Client: The target is the phosphatase NudJ from Pseudomonadota. The site mixes greasy side chains, charged groups and exposed loop backbone. How does a binder cover the first without stranding the polar groups away from water?

Target: MTYREGRFWQPDVTVATIVVRDGTFLMVEEMASGRCVINQPAGHLEPDESLCEAALRETREETGWDVRLTGFVGAYQWKAEETGRHYLRFAFMAEPLALDETRTLDTGIVQARWMSLAELHADAARHRSPLVQKVIDDAMAGRVSPLDMLVHVS

Starting binder: GINEVFDNIIRRVKALSEKTGNVGLFLIKLALRAAQKEGEEELKAVLEKYKRNIKKMEEQGEDPDVIKEAKKIQKEMEELIERMEQ

Computed backbone of the complex, before any changes:
């Protein structure tokens, strides 16, 4: 892609979604360098979609679940030291609506599974990054806003 | 016993979550269930996040009666931690 080089520097804009059901969290497991890592459903914002639409799309693509967004946790910025890539990630809360059992998961996804908070704590060494727990912790601390804080002007 | 105190606290946090629609309190409820199994250290961690949530609710103008109940629950969590340290 050359559009970033043609005008202005741009970060990698991503979304992540905390989906909660019956005291469990929808997590995505994938193999990386011989290890199974655990993350929330997450991915890049695509052209012509809102942040909320990206969250719904990524959750469906990675887990097969359609979800309803229930809140906005925050925008998280960090620079990946190894690659120099600058990330801007928008994190959401959601509840599940329906599973499309016919959908094959994205390449590289081992499975999507529902994990209790105790299970997430027990498996902390396998979290993709500290953000997995931090987003949940921030939401517990009251960092959750109504979705209409995010306005898509179309 | 300790489990009964946990259950009472969880029930009351659940009620506040439902009354307010506060997603953070809903997650606190889940975290309290996990702490019930994991012990004192986890309850301390949950309490810290709960305290921050109450402070934010207060700053945002939440119903004073909700805040009063939330602070009562906070005190009970603190007392439970003290019991568990013995």
């Amino acid at each position: 892609m050359t559009y970033r080089e043609g005008r202005f520097w741009q970060p990698d804009v991503t979304v992540a979604t905390i989906v909660v059901r019956d005291g469990t969290f929808l997590m995505v497991e994938e193999m990386a360098s011989g290890r199974c890592v655990i993350n929330q459903p997450a991915g890049h914002l695509e052209p012509d979609e809102s942040l909320c639409e990206a969250a719904l799309r990524e959750t469906r693509e990675e887990t097969g679940w359609d979800v309803r967004l229930t809140g906005f946790v925050g925008a998280y910025q960090w620079k990946a030291e190894e690659t120099g890539r600058h990330y801007l990630r928008f994190a959401f809360m959601a509840e599940p609506l329906a599973l499309d059992e016919t959908r094959t998961l994205d390449t590289g996804i081992v499975q999507a599974r529902w994990m209790s908070l105790a299970e997430l704590h027990a498996d902390a060494a396998r979290h993709r990054s500290p953000l997995v727990q931090k987003v949940i912790d921030d939401a517990m601390a009251g960092r959750v806003s109504p979705l209409d804080m995010l306005v898509h002007v179309s | 016993g300790i489990n009964e105190v946990f259950d009472n606290i969880i029930r009351r946090v659940k009620a506040l979550s439902e009354k307010t629609g506060n997603v953070g309190l809903f997650l606190i409820k889940l975290a309290l269930r996990a702490a019930q199994k994991e012990g004192e250290e986890e309850l301390k961690a949950v309490l810290e996040k709960y305290k921050r949530n109450i402070k934010k609710m207060e700053e945002q103008g939440e119903d004073p009666d909700v805040i009063k109940e939330a602070k009562k629950i906070q005190k009970e969590m603190e007392e439970l931690i003290e019991r568990m340290e013995q």

Consultant: We can compare each design with the incumbent, the best so far. None of these binders has been made or tested; all structures and outcomes are computed.

Client: What's the verdict on p.Val23Leu in binder helix 2 with p.Glu42Arg in helix 3?

Consultant: Unfavourable, with weaker predicted binding. Binder Val23 rests against target Met93 and Val144, while Glu42 grazes target His121. The variant has no reliable pose, so neither the extra bulk nor the charge reversal can be singled out.

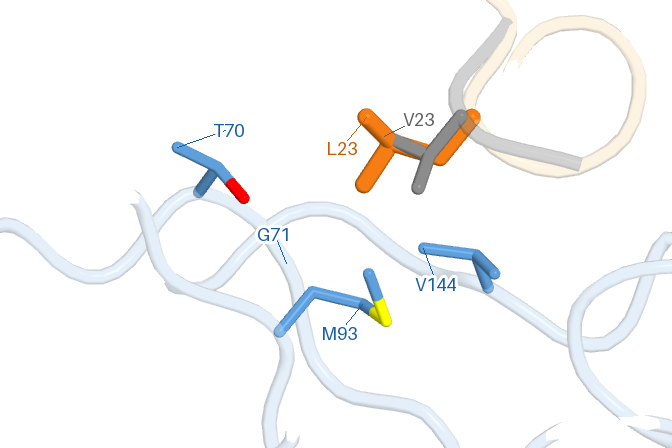
Edit p.Val23Leu, overlaid on the earlier pose, with the old side chain gray, the new orange, and target residues including Met93 and Val144 blue. These views use one predicted model apiece and draw its polar contacts as dashes; only those that persist from model to model count as bonds in the text.

Client: How would p.Val23Met with p.Leu30Phe, both in helix 2, fare?

Consultant: Likely worse. Binder Leu30 lies against target Gly23 and Phe25. Both edits enlarge side chains already in contact, so crowding is plausible, but the pose is too uncertain to tell.

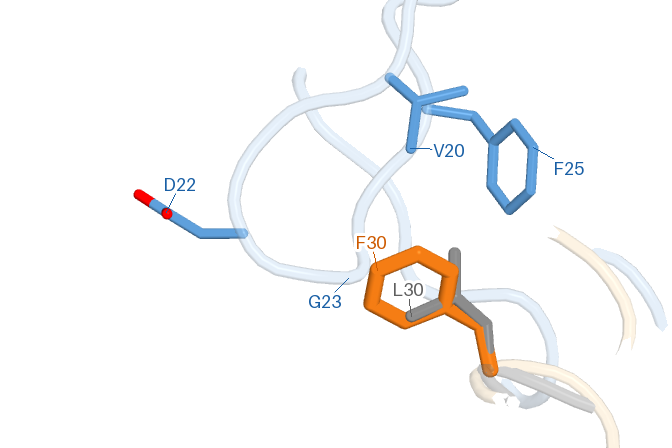
Edit p.Leu30Phe, overlaid on the earlier pose, near target Gly23 and Phe25.

Client: Is p.Lys49His, in helix 3, a help or a hindrance?

Consultant: A large predicted help, giving a new incumbent. Histidine gives up lysine's salt bridge to target Asp137 but still touches it and Met140, adding contact with Leu117 and a hydrogen bond to His121. The pose shifts: helix 2 rearranges its contacts, and binder Glu42 hydrogen-bonds to target Ser116 and the Leu117 backbone. A shorter side chain may let helix 3 settle better.

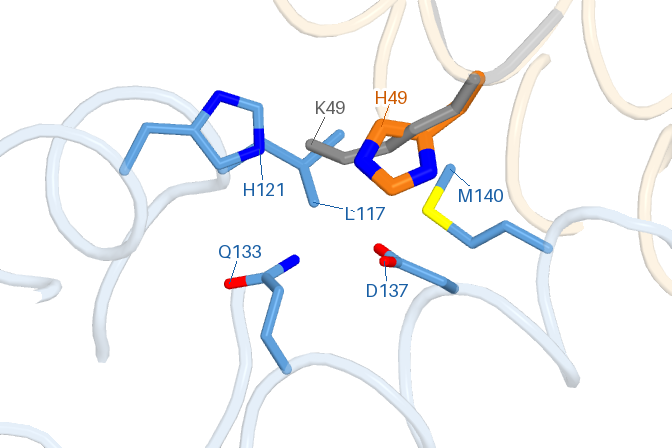
Edit p.Lys49His, with the old binder overlaid on the new pose, near target Leu117, His121, Asp137 and Met140.

Client: Should I expect p.Val46Met, in helix 3, to boost binding?

Consultant: No, expect a steep decline. Either residue only brushes target Leu117, but binder Glu42 loses its packing there and His49 its hydrogen bond. Methionine's length may disturb its neighbours.

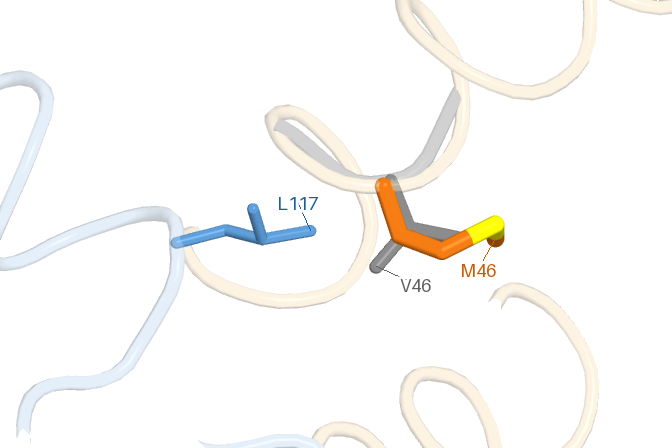
Edit p.Val46Met beside target Leu117.

Client: Is p.Asn53His, further along that helix, favourable?

Consultant: No, it is predicted to be strongly unfavourable. Both residues touch target Ala141, but the hydrogen bond moves from the backbone of Met140 to that of Ala141. The compact amide may fit this backbone better than a ring.

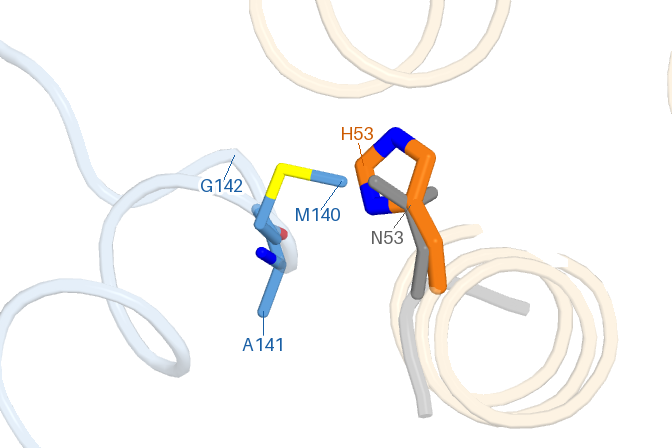
Edit p.Asn53His beside target Met140, Ala141 and Gly142.

Client: What's the verdict on p.Lys56Tyr with p.Met57Gln, also in helix 3?

Consultant: Favourable: predicted binding improves, and both edits carry forward. Lysine skims target Ala141, whereas tyrosine spreads across Ala141, Gly142 and Arg143, and binder Asn53 gains a bond to the Ala141 backbone. Position 57 makes no lasting contact either way. A flat ring suits an exposed loop, though the pairing leaves the credit uncertain.

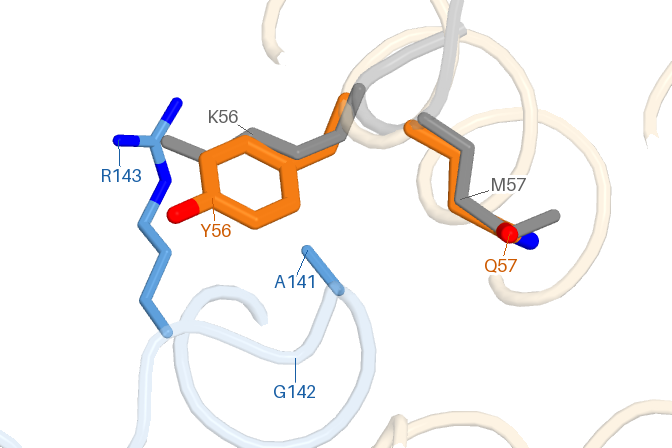
Edits p.Lys56Tyr and p.Met57Gln with target Ala141, Gly142 and Arg143.

Client: How would p.Ala31Leu, in helix 2, fare with p.Tyr56Leu?

Consultant: Likely far worse. Leu31 turns marginal contacts into packing against target Gly23, Phe25 and Met140, but Leu56 reaches only target Ala141. Binder His49 also switches its hydrogen bond from target His121 to Asp137. Lost loop coverage may outweigh the gain.

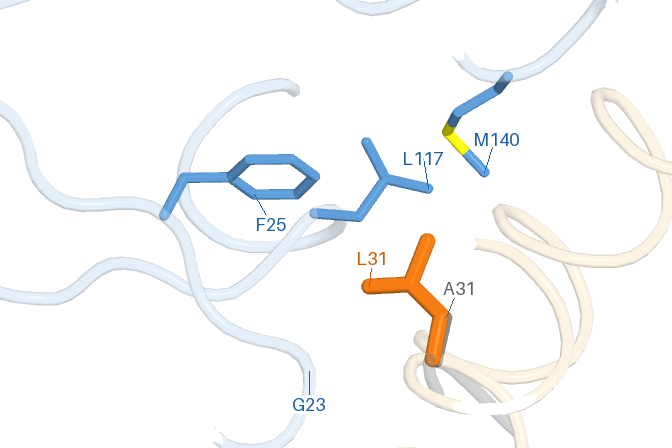
Edit p.Ala31Leu near target Gly23, Phe25 and Met140.

Client: Do p.Glu42Asp and p.Ala45Met, in helix 3, help or hinder?

Consultant: They hinder greatly, by prediction. The shorter Asp42 keeps the bond to target Ser116 but loses those to the Leu117 and Ala118 backbone. Met45 trades target Ala118 for His121, which loses its bond to binder His49. Reduced reach, added bulk or both could be responsible.

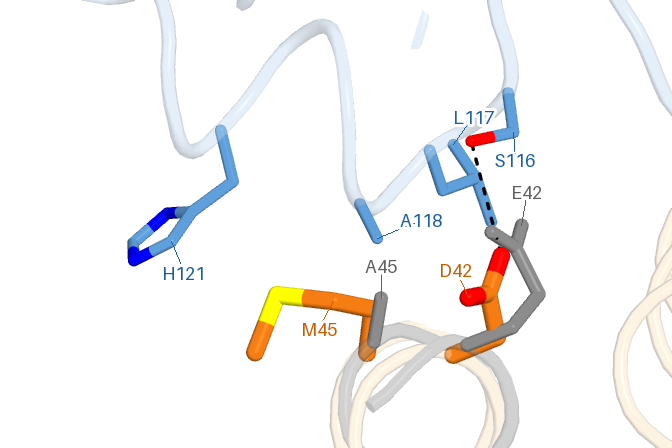
Edits p.Glu42Asp and p.Ala45Met with target Ser116, Leu117, Ala118 and His121.

Client: Should p.Ala31Phe with p.Arg52Lys, one on each helix, boost binding?

Consultant: No, expect little change; the incumbent stays. Phenylalanine reaches much further than alanine, touching target Val20, Gly23, Thr24, Phe25, Leu117 and Met140, and lysine preserves arginine's salt bridge to target Asp137. The contacts don't explain why the added packing brings no gain.

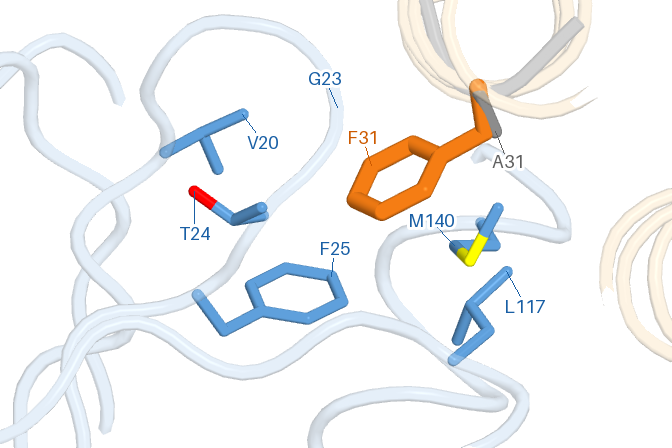
Edit p.Ala31Phe near target Val20, Phe25, Leu117 and Met140.

Client: Is p.Leu27Ala with p.Ile28Trp, in helix 2, favourable?

Consultant: No, the prediction is strongly unfavourable. Binder Leu27 fills a hydrophobic patch of target Val20, Met93, Ala139 and Met140, while Ile28 just grazes Met140. No dependable pose emerges; alanine presumably leaves a hole, and tryptophan may add crowding.

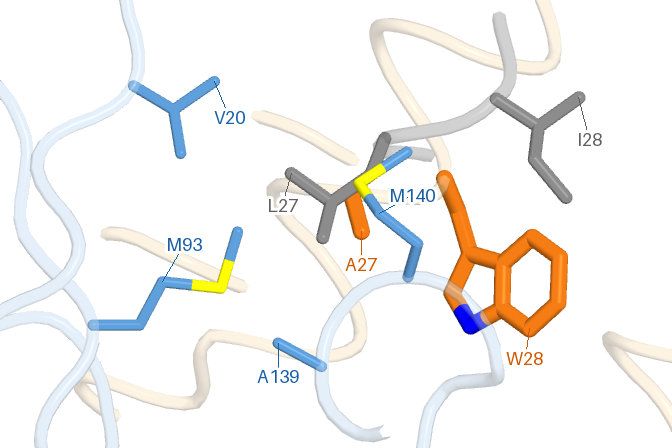
Edits p.Leu27Ala and p.Ile28Trp with target Val20, Met93, Ala139 and Met140.

Client: What's the verdict on p.Leu27Ala with p.Tyr56Ala?

Consultant: Unfavourable, with far weaker predicted binding. Ala27 retains only target Met140, and Ala56 scarcely reaches target Ala141. Two contact surfaces shrink at once, so their costs can't be separated.

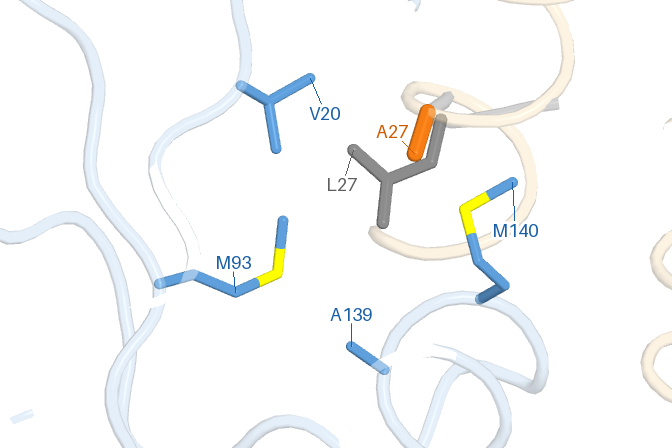
Edit p.Leu27Ala near target Val20, Met93, Ala139 and Met140.

Client: How would p.Gly24Glu, in helix 2, fare?

Consultant: Likely far worse. Glycine lightly touches the target from Ala139 to Gly142. The variant has no trustworthy pose, but glutamate probably forces bulk and charge into a narrow gap.

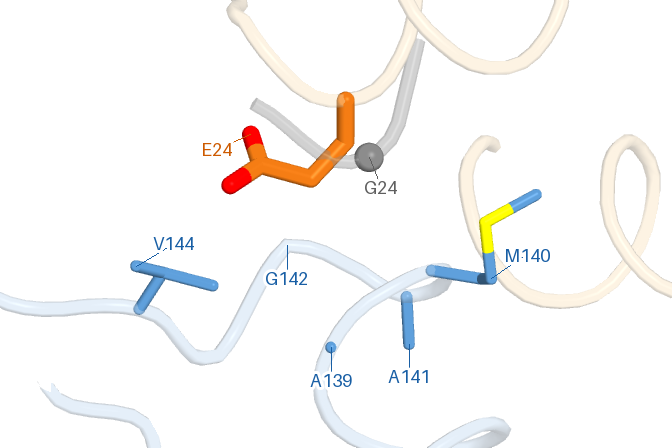
Edit p.Gly24Glu near target Ala139 to Gly142.

Client: Do p.Ile28Tyr and p.Leu30Thr, on that helix, help or hinder?

Consultant: They are a large predicted hindrance. Tyr28 presses more fully on target Met140, while Thr30 loses leucine's faint contact with target Val20. Binder His49 stops packing against target Asp137 and Met140 and redirects its hydrogen bond to Asp137, suggesting the disturbance spreads to helix 3.

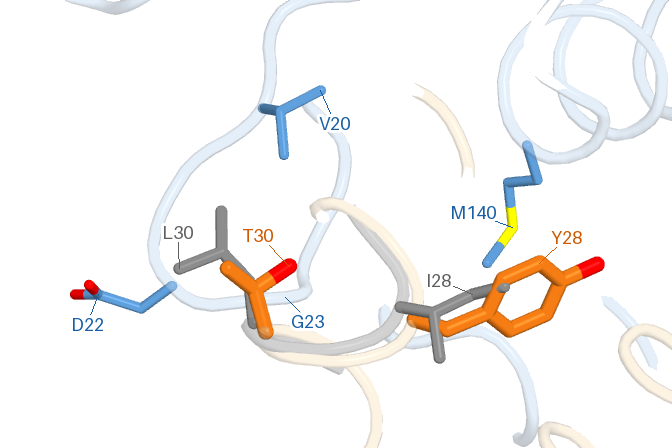
Edits p.Leu30Thr and p.Ile28Tyr with target Val20, Asp22, Gly23 and Met140.

Client: Should I expect a boost from p.Gly24Met with p.Arg52Lys?

Consultant: No, expect a sharp decline. No credible pose remains. Lys52 appears in an earlier neutral design, so suspicion falls on methionine: even an uncharged side chain may not fit glycine's gap.

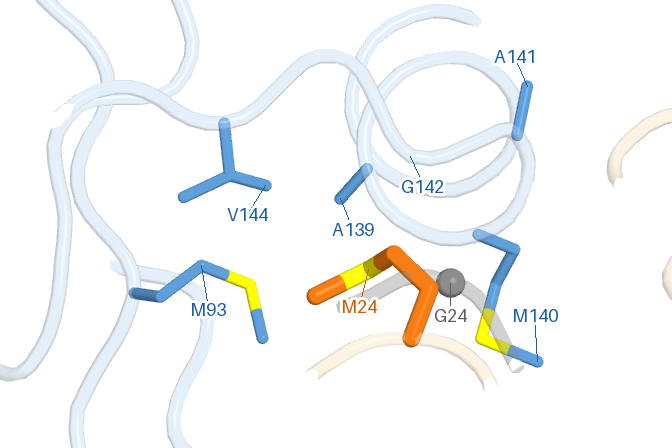
Edit p.Gly24Met near target Met93, Ala139 and Met140.

Client: Is p.Leu27Ile favourable?

Consultant: Neutral by prediction, so leucine stays. Isoleucine keeps target Met93, Ala139 and Met140 and exchanges Val20 for Phe25. The patch seems to accept either branching pattern at this size.

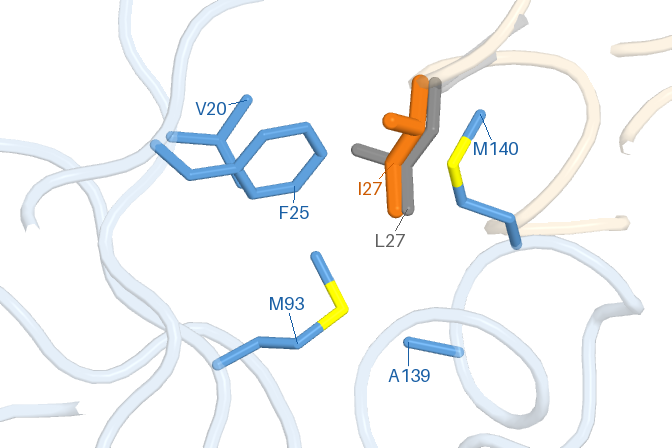
Edit p.Leu27Ile near target Val20, Phe25, Met93 and Met140.

Client: What's the verdict on p.Glu42Ser with p.Arg52His?

Consultant: Unfavourable, with weaker modelled binding. Ser42 loses glutamate's hydrogen bonds and only brushes target Ala118; His52 loses the salt bridge and only brushes target Ala141. Both probably lack reach, and histidine is mostly uncharged.

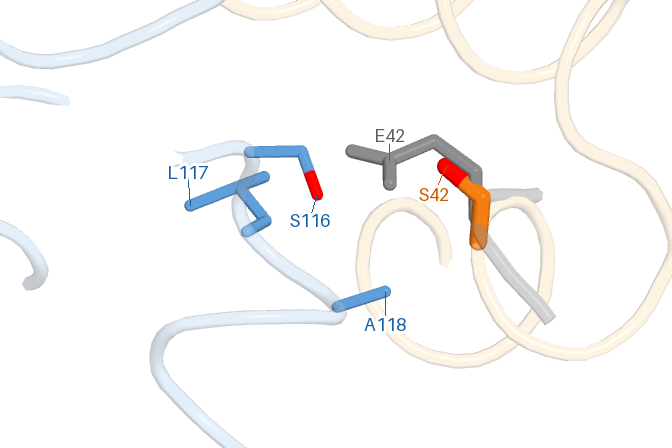
Edit p.Glu42Ser beside target Ser116, Leu117 and Ala118.

Client: How would p.Gly24Trp fare against the incumbent?

Consultant: Likely far worse. Tryptophan leans on target Ala141, but binder Val23 loses target Met93 and Val144, and binder Leu27 loses target Val20. The ring appears to prop helix 2 off the surface.

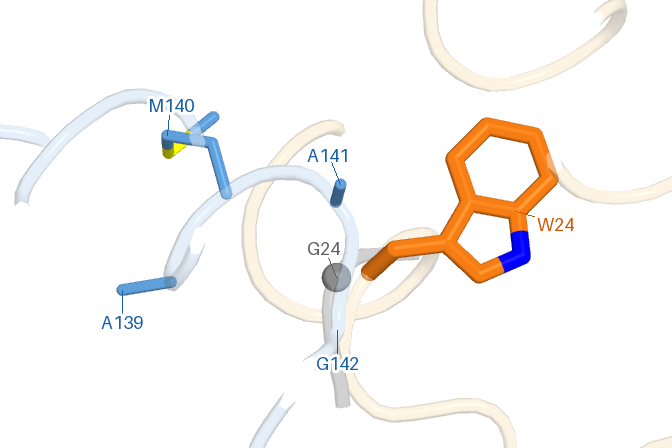
Edit p.Gly24Trp near target Ala139 to Gly142.

Client: Do p.Glu42Asp and p.Ala45Gly help or hinder?

Consultant: Expect a major hindrance. Asp42 makes none of glutamate's hydrogen bonds, Gly45 gives up alanine's packing against target Leu117 and Ala118, and binder His49 loses its bond to target His121. Glycine may also loosen the helix.

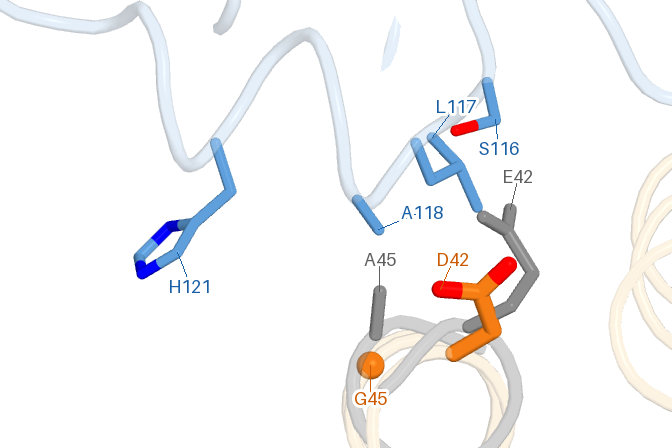
Edits p.Glu42Asp and p.Ala45Gly with target Ser116, Leu117, Ala118 and His121.

Client: Is p.Ala34Val, in helix 2, with p.His49Ala favourable?

Consultant: Yes, predicted binding improves, and both edits are kept. Val34 sits against target Gly23, where alanine only skims Asp22. Ala49 retains just target Met140, while binder Arg52 adds packing against target Asp137. The His121 bond thus looks dispensable here, and histidine's earlier benefit may owe more to removing lysine. Neither edit is assessed alone.

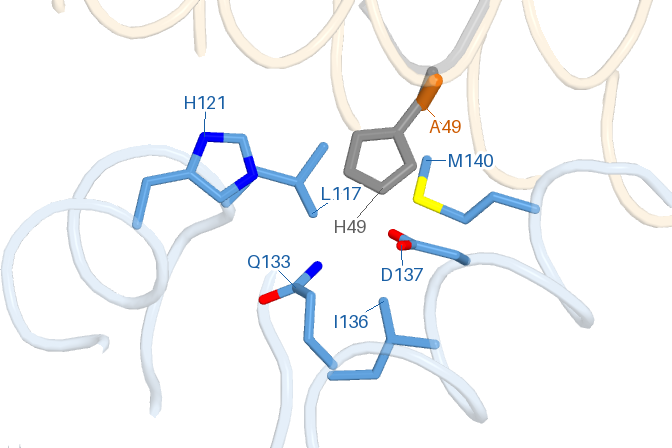
Edit p.His49Ala near target Leu117, His121, Asp137 and Met140.

Client: Which design is best overall?

Consultant: That one, with a confidently modelled interface and far better predicted binding than the start. It carries p.Ala34Val, p.Lys49Ala, p.Lys56Tyr and p.Met57Gln.

Final binder: GINEVFDNIIRRVKALSEKTGNVGLFLIKLALRVAQKEGEEELKAVLEAYKRNIKYQEEQGEDPDVIKEAKKIQKEMEELIERMEQ

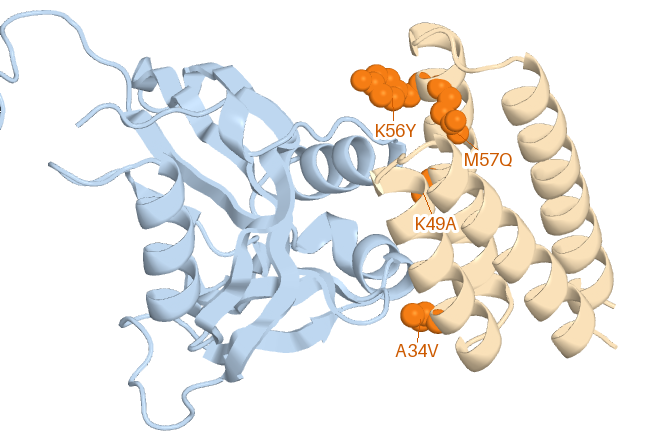
The final complex, with the target pale blue, the binder pale orange and side chains that differ from the start as orange spheres.

Client: So what does this target want from a binder?

Consultant: On binder helix 2, the predictions favour leucine or isoleucine at 27 for the hydrophobic patch around target Met93, with Val23 alongside, glycine at 24 for a close approach, and Val34 against target Gly23.

On helix 3, they favour Glu42 reaching target Ser116 and the adjoining backbone, small Ala45, and alanine or histidine over lysine at 49. Arg52 supplies a positive charge for target Asp137, Asn53 an amide for the target backbone at Met140 and Ala141, and Tyr56 a ring for the following loop. Several of these preferences rest on paired edits.

They disfavour bulk at binder position 24, methionine at 46, histidine at 53, and designs that trim 27, 42 or 56 or put large rings at 28. Extra contact alone does not ensure better predicted binding.